Interviewer: The target is a PqqD family protein from Bacteroidales: MVRLDGFLFLKYEIIMRINTKFKLRDIAGETIIVNQGTPEADLTRIISLNTSARLLWNELSDKDFLIEDAAEILMEHYSVSEETAKKDATVWVDALKKCGIISAD

The starting design is an 84-residue minibinder: DNLDNISKKEMIERLRKKYPKDVDAIFKLKGKLKKQIKLSIKFGKKYQKEDREDALLFFVLAIIYAKELNGPNKPVYFTDELNQ

In silico complex, binder last:
């Protein structure tokens, strides 16, 4: 890991993957992520996805991906700057990592 | 039983038919979204060992109220924070 005061350079990229035990369900107008694990799986950690978050999920499922891949998908489907796309992709990734849905190496 | 793509009305009708007292209790709290969220979660937790699909519907109901409270433009995370 390299740390540069005042100048932040990422020497390596973090590869991510959506954990395959989670699946999307469309119920009552909501797109939700549900843990498909054992019958004891806790349902109190259900997450609702908006349209762009669902797009990222559908495009990146079953793939190893980088932040830049998610940002590129957003730019291909929306009129957004690269800066905005990277911000939104980071928000999406961070939210799903916090819940254990995305793994990072 | 496949619940994918049911409407909000169909979901509520299904819950009211099977859990009429619980649904009535939630609807009596109209105007008190935080309490509706908490009660919907309570019923979801209550039923998740008996019928996970019905429990899921109560949690979806909690999400619907949470989006009404917090606005439609934010992702809704169903966590312990929604119990507040």
């Amino acid at each position: 890991m390299v740390r540069l005061d005042g100048f932040l350079f990422l020497k390596y990229e973090i590869i991510m993957r959506i954990n395959t035990k989670f699946k999307l369900r469309d119920i009552a107008g909501e797109t939700i992520i549900v843990n498909q694990g054992t019958p004891e799986a806790d349902l109190t950690r259900i997450i609702s996805l908006n349209t762009s978050a669902r797009l990222l999920w559908n495009e990146l499922s079953d793939k190893d991906f980088l932040i830049e891949d998610a940002a590129e998908i957003l730019m291909e489907h929306y009129s957004v700057s690269e800066e905005t796309a990277k911000k939104d992709a980071t928000v999406w990734v961070d939210a799903l990592k916090k819940c254990g849905i995305i793994s990072a190496d | 039983d496949n619940l994918d793509n049911i409407s909000k009305k169909e979901m509520i009708e299904r819950l009211r038919k099977k859990y009429p007292k619980d649904v009535d209790a939630i609807f009596k709290l109209k105007g008190k979204l935080k309490k509706q969220i908490k009660l919907s979660i309570k019923f979801g937790k209550k039923y998740q060992k008996e019928d996970r699909e019905d429990a899921l519907l109560f949690f979806v109901l909690a999400i619907i109220y949470a989006k009404e409270l917090n606005g439609p433009n934010k992702p809704v995370y169903f966590t312990d924070e929604l119990n507040q």

Where do they meet?

Designer: Every structure and binding outcome here is predicted, not measured. The binder's fourth helix lies across target I27, I32, L43 and I46, with salt bridges to target R25 and E30. Its N-terminal loop follows target D26 to A28, while its short strand sits near target I46 and I47.

Interviewer: Suppose K8→N, M11→I and F78→I are introduced into the binder. What happens to binding?

Designer: It is predicted to weaken. Binder N8 only grazes target A28, as the lysine does, and I11 loses methionine's packing there. Binder I78 gains a backbone hydrogen bond to target I46 but gives up target T44. The shorter side chains may cover too little surface. The starting design remains our template, the best so far, on which the next changes are made.

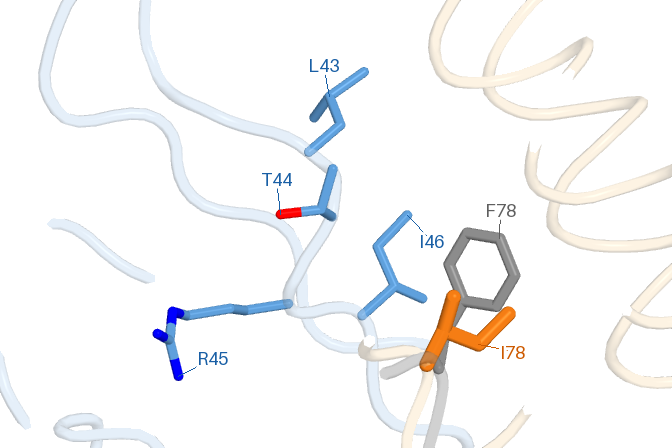
F78→I beside target T44 and I46, with the old side chain gray, the new one orange and target residues blue. The close-ups each come from a single predicted structure, whose polar contacts are dashed; the description keeps to bonds found in a majority of the models.

Interviewer: Would Q48→M, L56→E and I63→V be a gain or a loss?

Designer: A predicted loss. Binder E56 trades packing against target I27, I32 and V34 for a salt bridge to target R25, while binder E53 loses its own bridge there. A charge probably suits that nonpolar patch poorly. Binder M48 also drops a hydrogen bond to target L43, and V63 no longer reaches target I46.

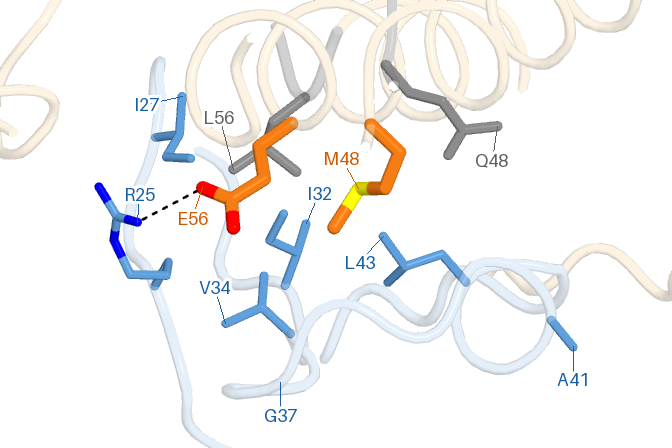
L56→E and Q48→M with target R25, I27, I32, V34 and L43.

Interviewer: Would L3→V, L57→V and F78→Y hurt the binder's grip?

Designer: No, the predicted grip improves, and this becomes the template. Binder V3 settles against target I27, which the leucine only brushes, while V57 has no lasting contact. The ring at binder 78 moves from target T44 and I46 to I47 and C99. Either new contact could help, but no change is tested alone.

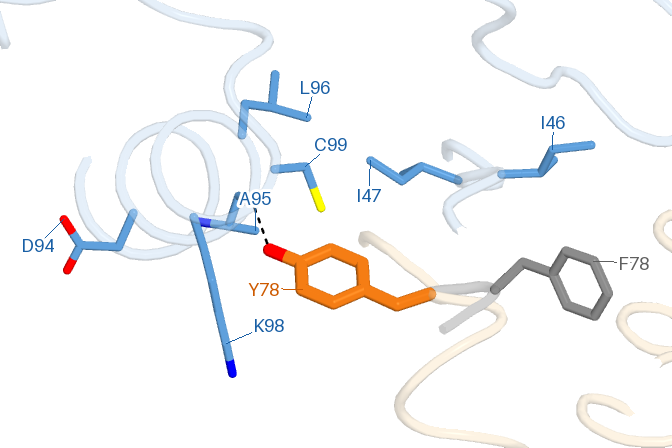
F78→Y with target I46, I47, A95 and C99.

Interviewer: Do F59→I, Y77→T and T79→V improve recognition of the target?

Designer: Yes, predicted recognition improves greatly, and all three join the template. Binder V79 gives up threonine's side-chain hydrogen bonds but keeps the backbone bond to target I46, and now packs against target T44 as well as I46. Binder I59 holds target L43 and I46 while releasing T44, and binder T77 keeps the backbone bond to target S48. The smaller residue at 59 and the nonpolar one at 79 may fit this patch better together.

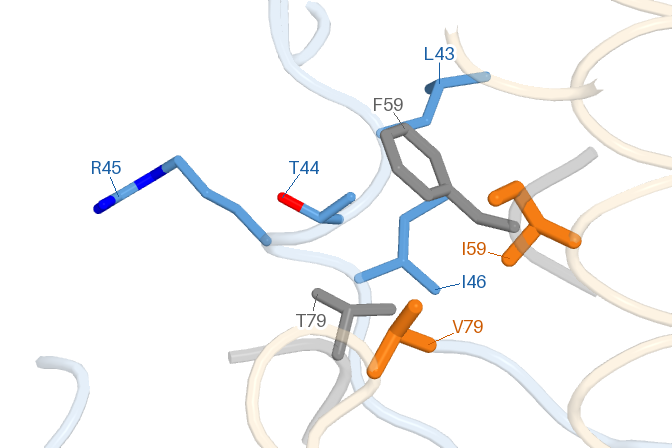
T79→V and F59→I with target L43, T44 and I46.

Interviewer: True or false: N2→K, V3→L and K8→I would outperform the template.

Designer: False, the design is predicted to fall far short. Binder K2 loses a faint contact with target R25, while positions 3 and 8 still meet target I27 and A28. Hydrogen bonds to target E40 and N50 disappear elsewhere, but the local contacts don't explain so large a drop.

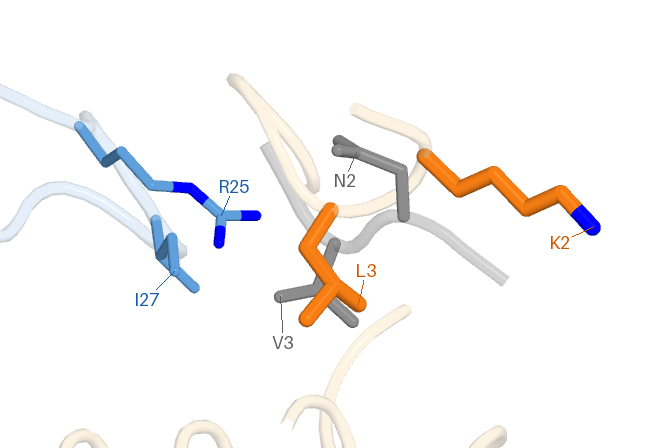
V3→L and N2→K with target R25 and I27.

Interviewer: Suppose the template takes D4→E, R52→T and V79→K. What follows?

Designer: Binding is expected to weaken, and the pose shifts. Binder E4 keeps the salt bridge to target R25 and adds contacts with target D26, but puts two negative charges close together. Binder T52 loses arginine's hold on target P39 and E40, and binder K79 leaves target T44 and I46. Any of these could contribute.

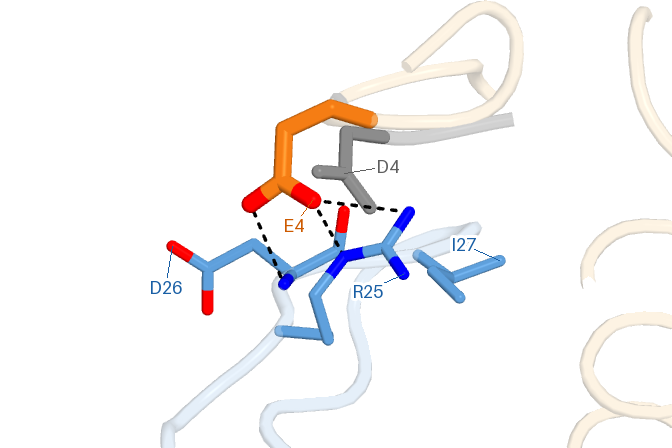
D4→E with target R25, D26 and I27.

Interviewer: Are L33→I, I59→F and V79→P a gain or a loss?

Designer: A large computed loss. Binder 33 stays off the interface, and F59 regains target T44. Binder P79 loses both packing and backbone bonding with target I46. Proline has no backbone NH to donate, which makes it a plausible cause.

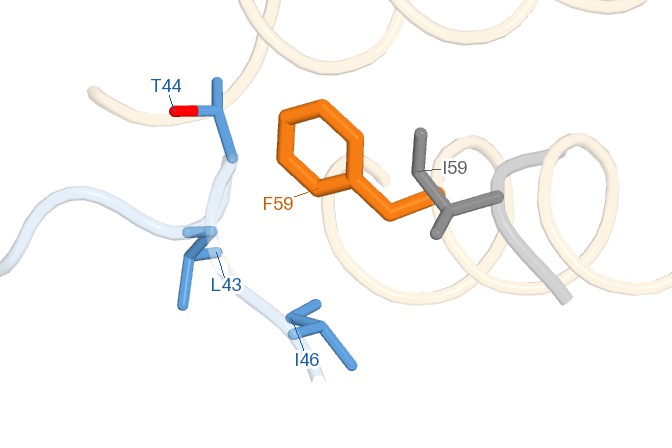
I59→F with target L43, T44 and I46.

Interviewer: Would K8→F, T77→N and Y78→E loosen the grip?

Designer: Yes, modelled binding weakens. Binder N77 preserves the backbone bond to target S48, but F8 only skims target A28. Binder E78 still meets target I47, yet loses the packing and hydrogen bond that tyrosine makes with target A95 in this template. An aromatic ring probably spans those two residues better.

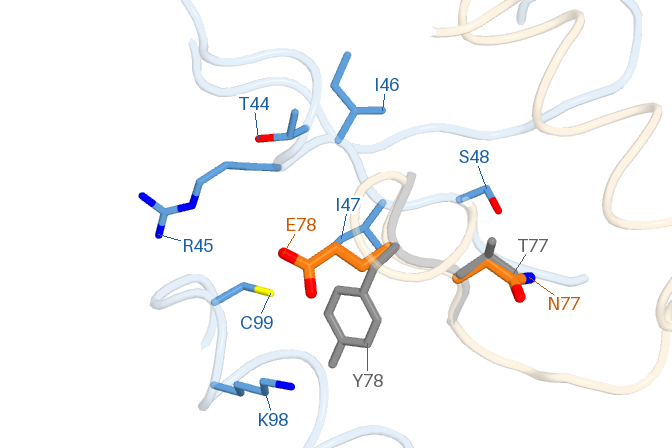
Y78→E and T77→N with target I46, I47, S48 and K98.

Interviewer: Do I41→N, I64→D and N73→L give better recognition?

Designer: No, predicted recognition worsens. Binder I64 rests against target E30, so aspartate there replaces packing with likely repulsion. Binder L73 loses the backbone's hydrogen bond to target N50, and N41 gives up a marginal contact with target T44.

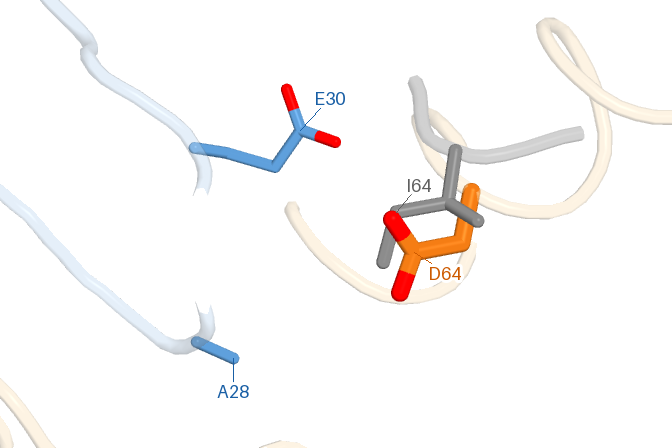
I64→D with target A28 and E30.

Interviewer: True or false: R52→K, P75→F and T77→F would beat the template.

Designer: False, the design is expected to underperform. Binder 75 and 77 keep their backbone bonds, and F75 adds packing against target N50, S52 and A53. However, binder K52 hardly reaches target P39 and loses the bond to target E40. Arginine's reach and hydrogen-bonding shape may matter beyond its charge.

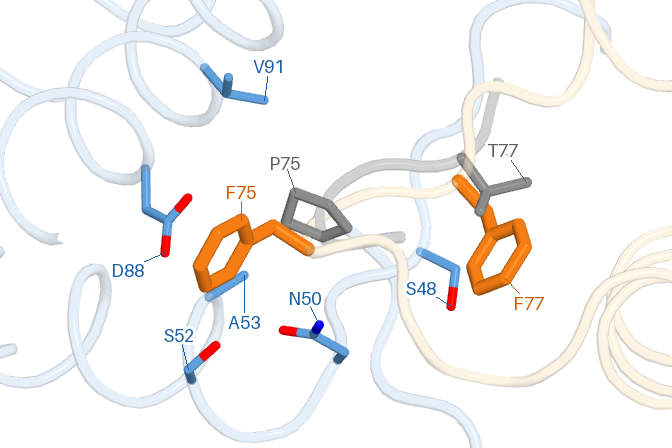
P75→F and T77→F with target S48, N50, S52 and A53.

Interviewer: What happens if D4→E, K45→L and V79→A go in?

Designer: Predicted binding weakens, with a shifted pose. Binder E4 again brings its charge near target D26. Binder L45 adds target L43 to its contact with target T44, but A79 loses valine's packing and its backbone bond to target I46. Alanine may be too small to seat that segment.

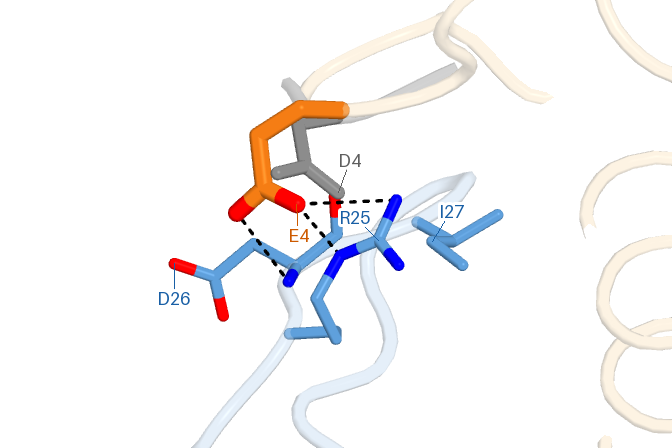
D4→E alongside target R25, D26 and I27.

Interviewer: Gain or loss for D4→N, N5→E and I41→A?

Designer: A large loss in predicted binding. Binder N4 makes a hydrogen bond to target R25 in place of a salt bridge. Binder E5 keeps its backbone bond to target D26 but places a like charge nearby, and A41 loses a light touch on target T44. Poorer charge matching is a reasonable explanation.

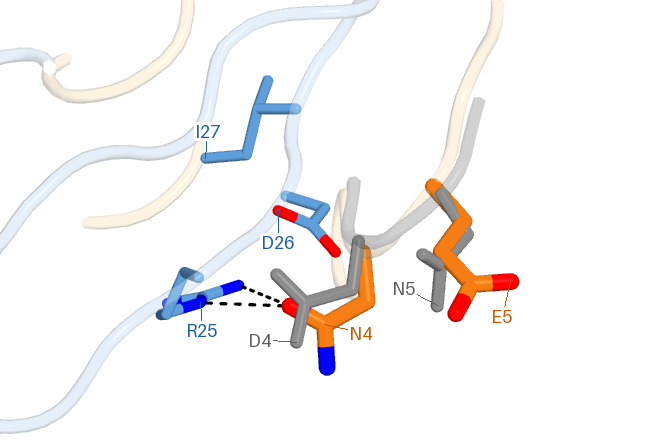
D4→N and N5→E with target R25, D26 and I27.

Interviewer: Would V3→I, K45→A and R52→F hurt binding?

Designer: Yes, the prediction is much weaker binding. Binder I3 still meets target I27, but A45 loses target T44. Binder F52 leaves target P39 and E40 for V34 and L43, and its ring cannot supply arginine's hydrogen bond. Two bonds to target N50 also vanish, so the new packing apparently fails to compensate.

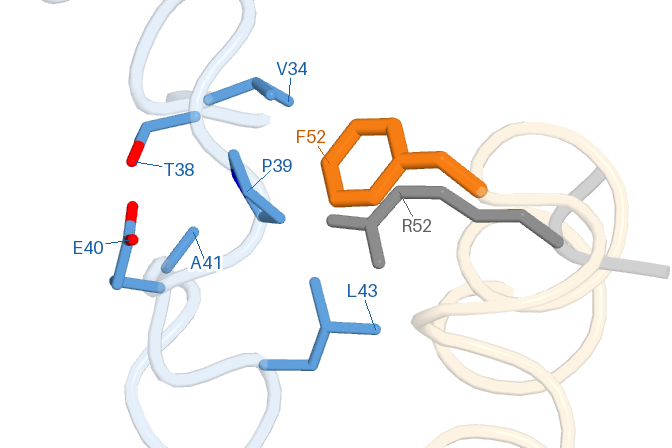
R52→F with target V34, P39, E40 and L43.

Interviewer: Does recognition improve with V3→T, K45→M and V76→R?

Designer: No, it worsens sharply in the prediction, and the pose moves. Binder V76 nestles against target A95 and L96, whereas arginine only brushes target N50 and D88. That nonpolar spot probably disfavors a long, charged side chain. Binder T3 also swaps packing with target I27 for a hydrogen bond to target R25, and M45 moves from target T44 to L43.

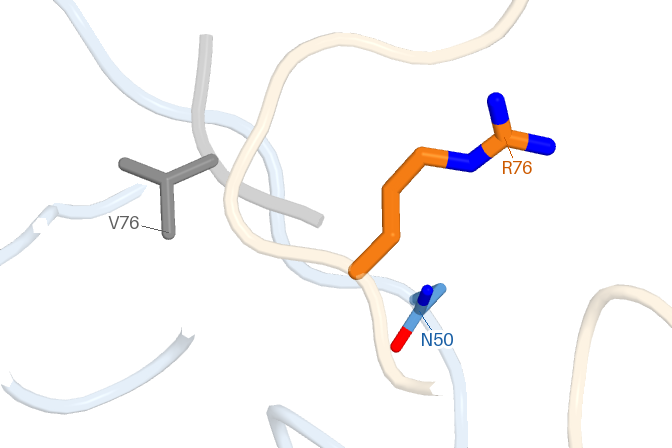
V76→R near target N50, with the old binder laid onto the new pose.

Interviewer: True or false: K45→I, R52→V and I63→Y would outperform the template.

Designer: False, it is predicted to do far worse. In the template, binder K45 meets target T44, R52 holds target P39 and E40, and I63 lies against target E30 and S48. The variant cannot be placed reliably on the target, so there are no new contacts to explain the result.

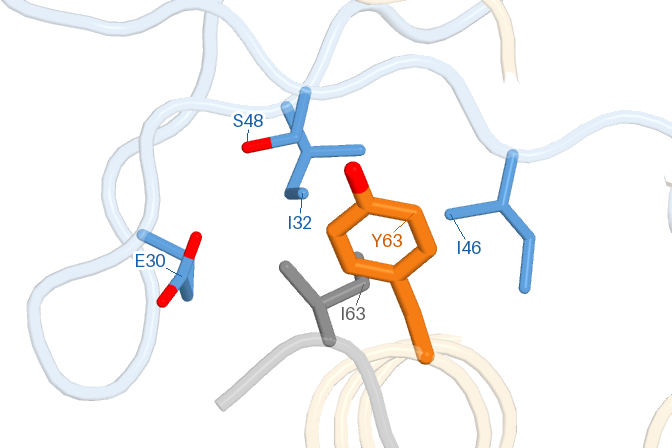
I63→Y with target E30, I32, I46 and S48.

Interviewer: Suppose the changes are V3→L, T77→Y and V79→P. How does binding respond?

Designer: It is expected to weaken greatly. Binder L3 keeps target I27, but Y77 and P79 lose their backbone bonds to target S48 and I46, leaving packing against target S48 and T44. Tyrosine at 77 makes its bond in an earlier template, so suspicion falls more on proline.

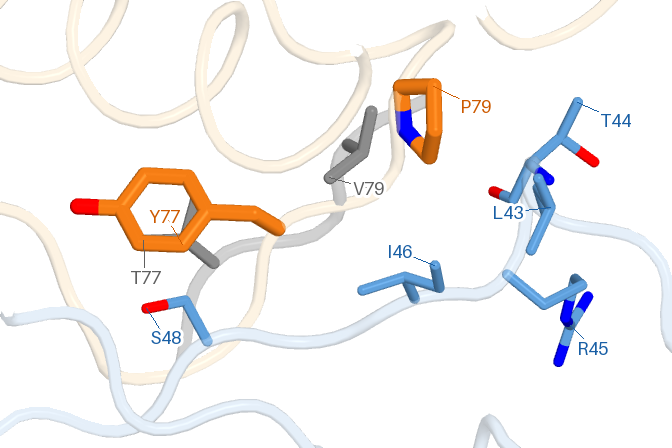
V79→P and T77→Y with target T44, I46 and S48.

Interviewer: Which design comes out best overall?

Designer: The one carrying L3→V, L57→V, F59→I, Y77→T, F78→Y and T79→V. It is predicted to bind far better than the start, with a confidently modelled interface. Its sequence is: DNVDNISKKEMIERLRKKYPKDVDAIFKLKGKLKKQIKLSIKFGKKYQKEDREDALVFIVLAIIYAKELNGPNKPVTYVDELNQ

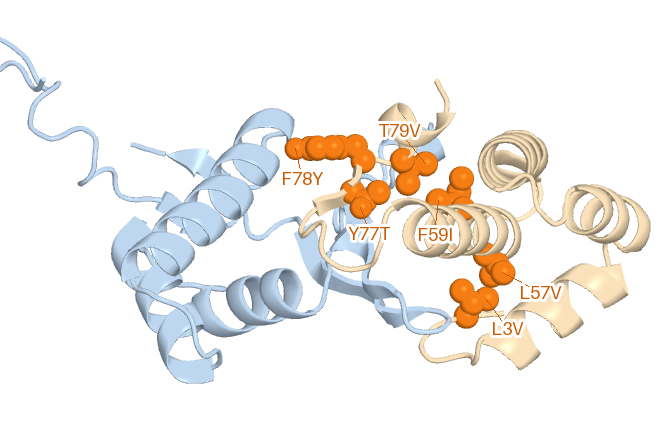
The whole final complex, with the target pale blue, the binder pale orange and side chains that differ from the start as orange spheres.

Interviewer: What does this target want from a binder?

Designer: The changes come in groups, so individual preferences are inferences. The predictions favor binder residues 73 to 80 running along target T44 to N50, held by backbone hydrogen bonds. Within that stretch they favor valine at 76 against target A95 and L96, tyrosine at 78 across target I47 and A95, and valine at 79 against target T44 and I46.

On the binder's fourth helix, they favor aliphatic side chains at 56, 59, 60, 63 and 64, arginine at 52 for the backbone of target E40, and E53 and K67 paired with target R25 and E30. At the binder's N-terminus, they favor valine at 3 on target I27 and aspartate at 4 on target R25.

Designs fare worse in the predictions when they bring acids close to target D26 or E30, put charges at binder 56, 76, 78 or 79, replace binder R52, or lose the backbone pairing with target I46, particularly with proline at binder 79.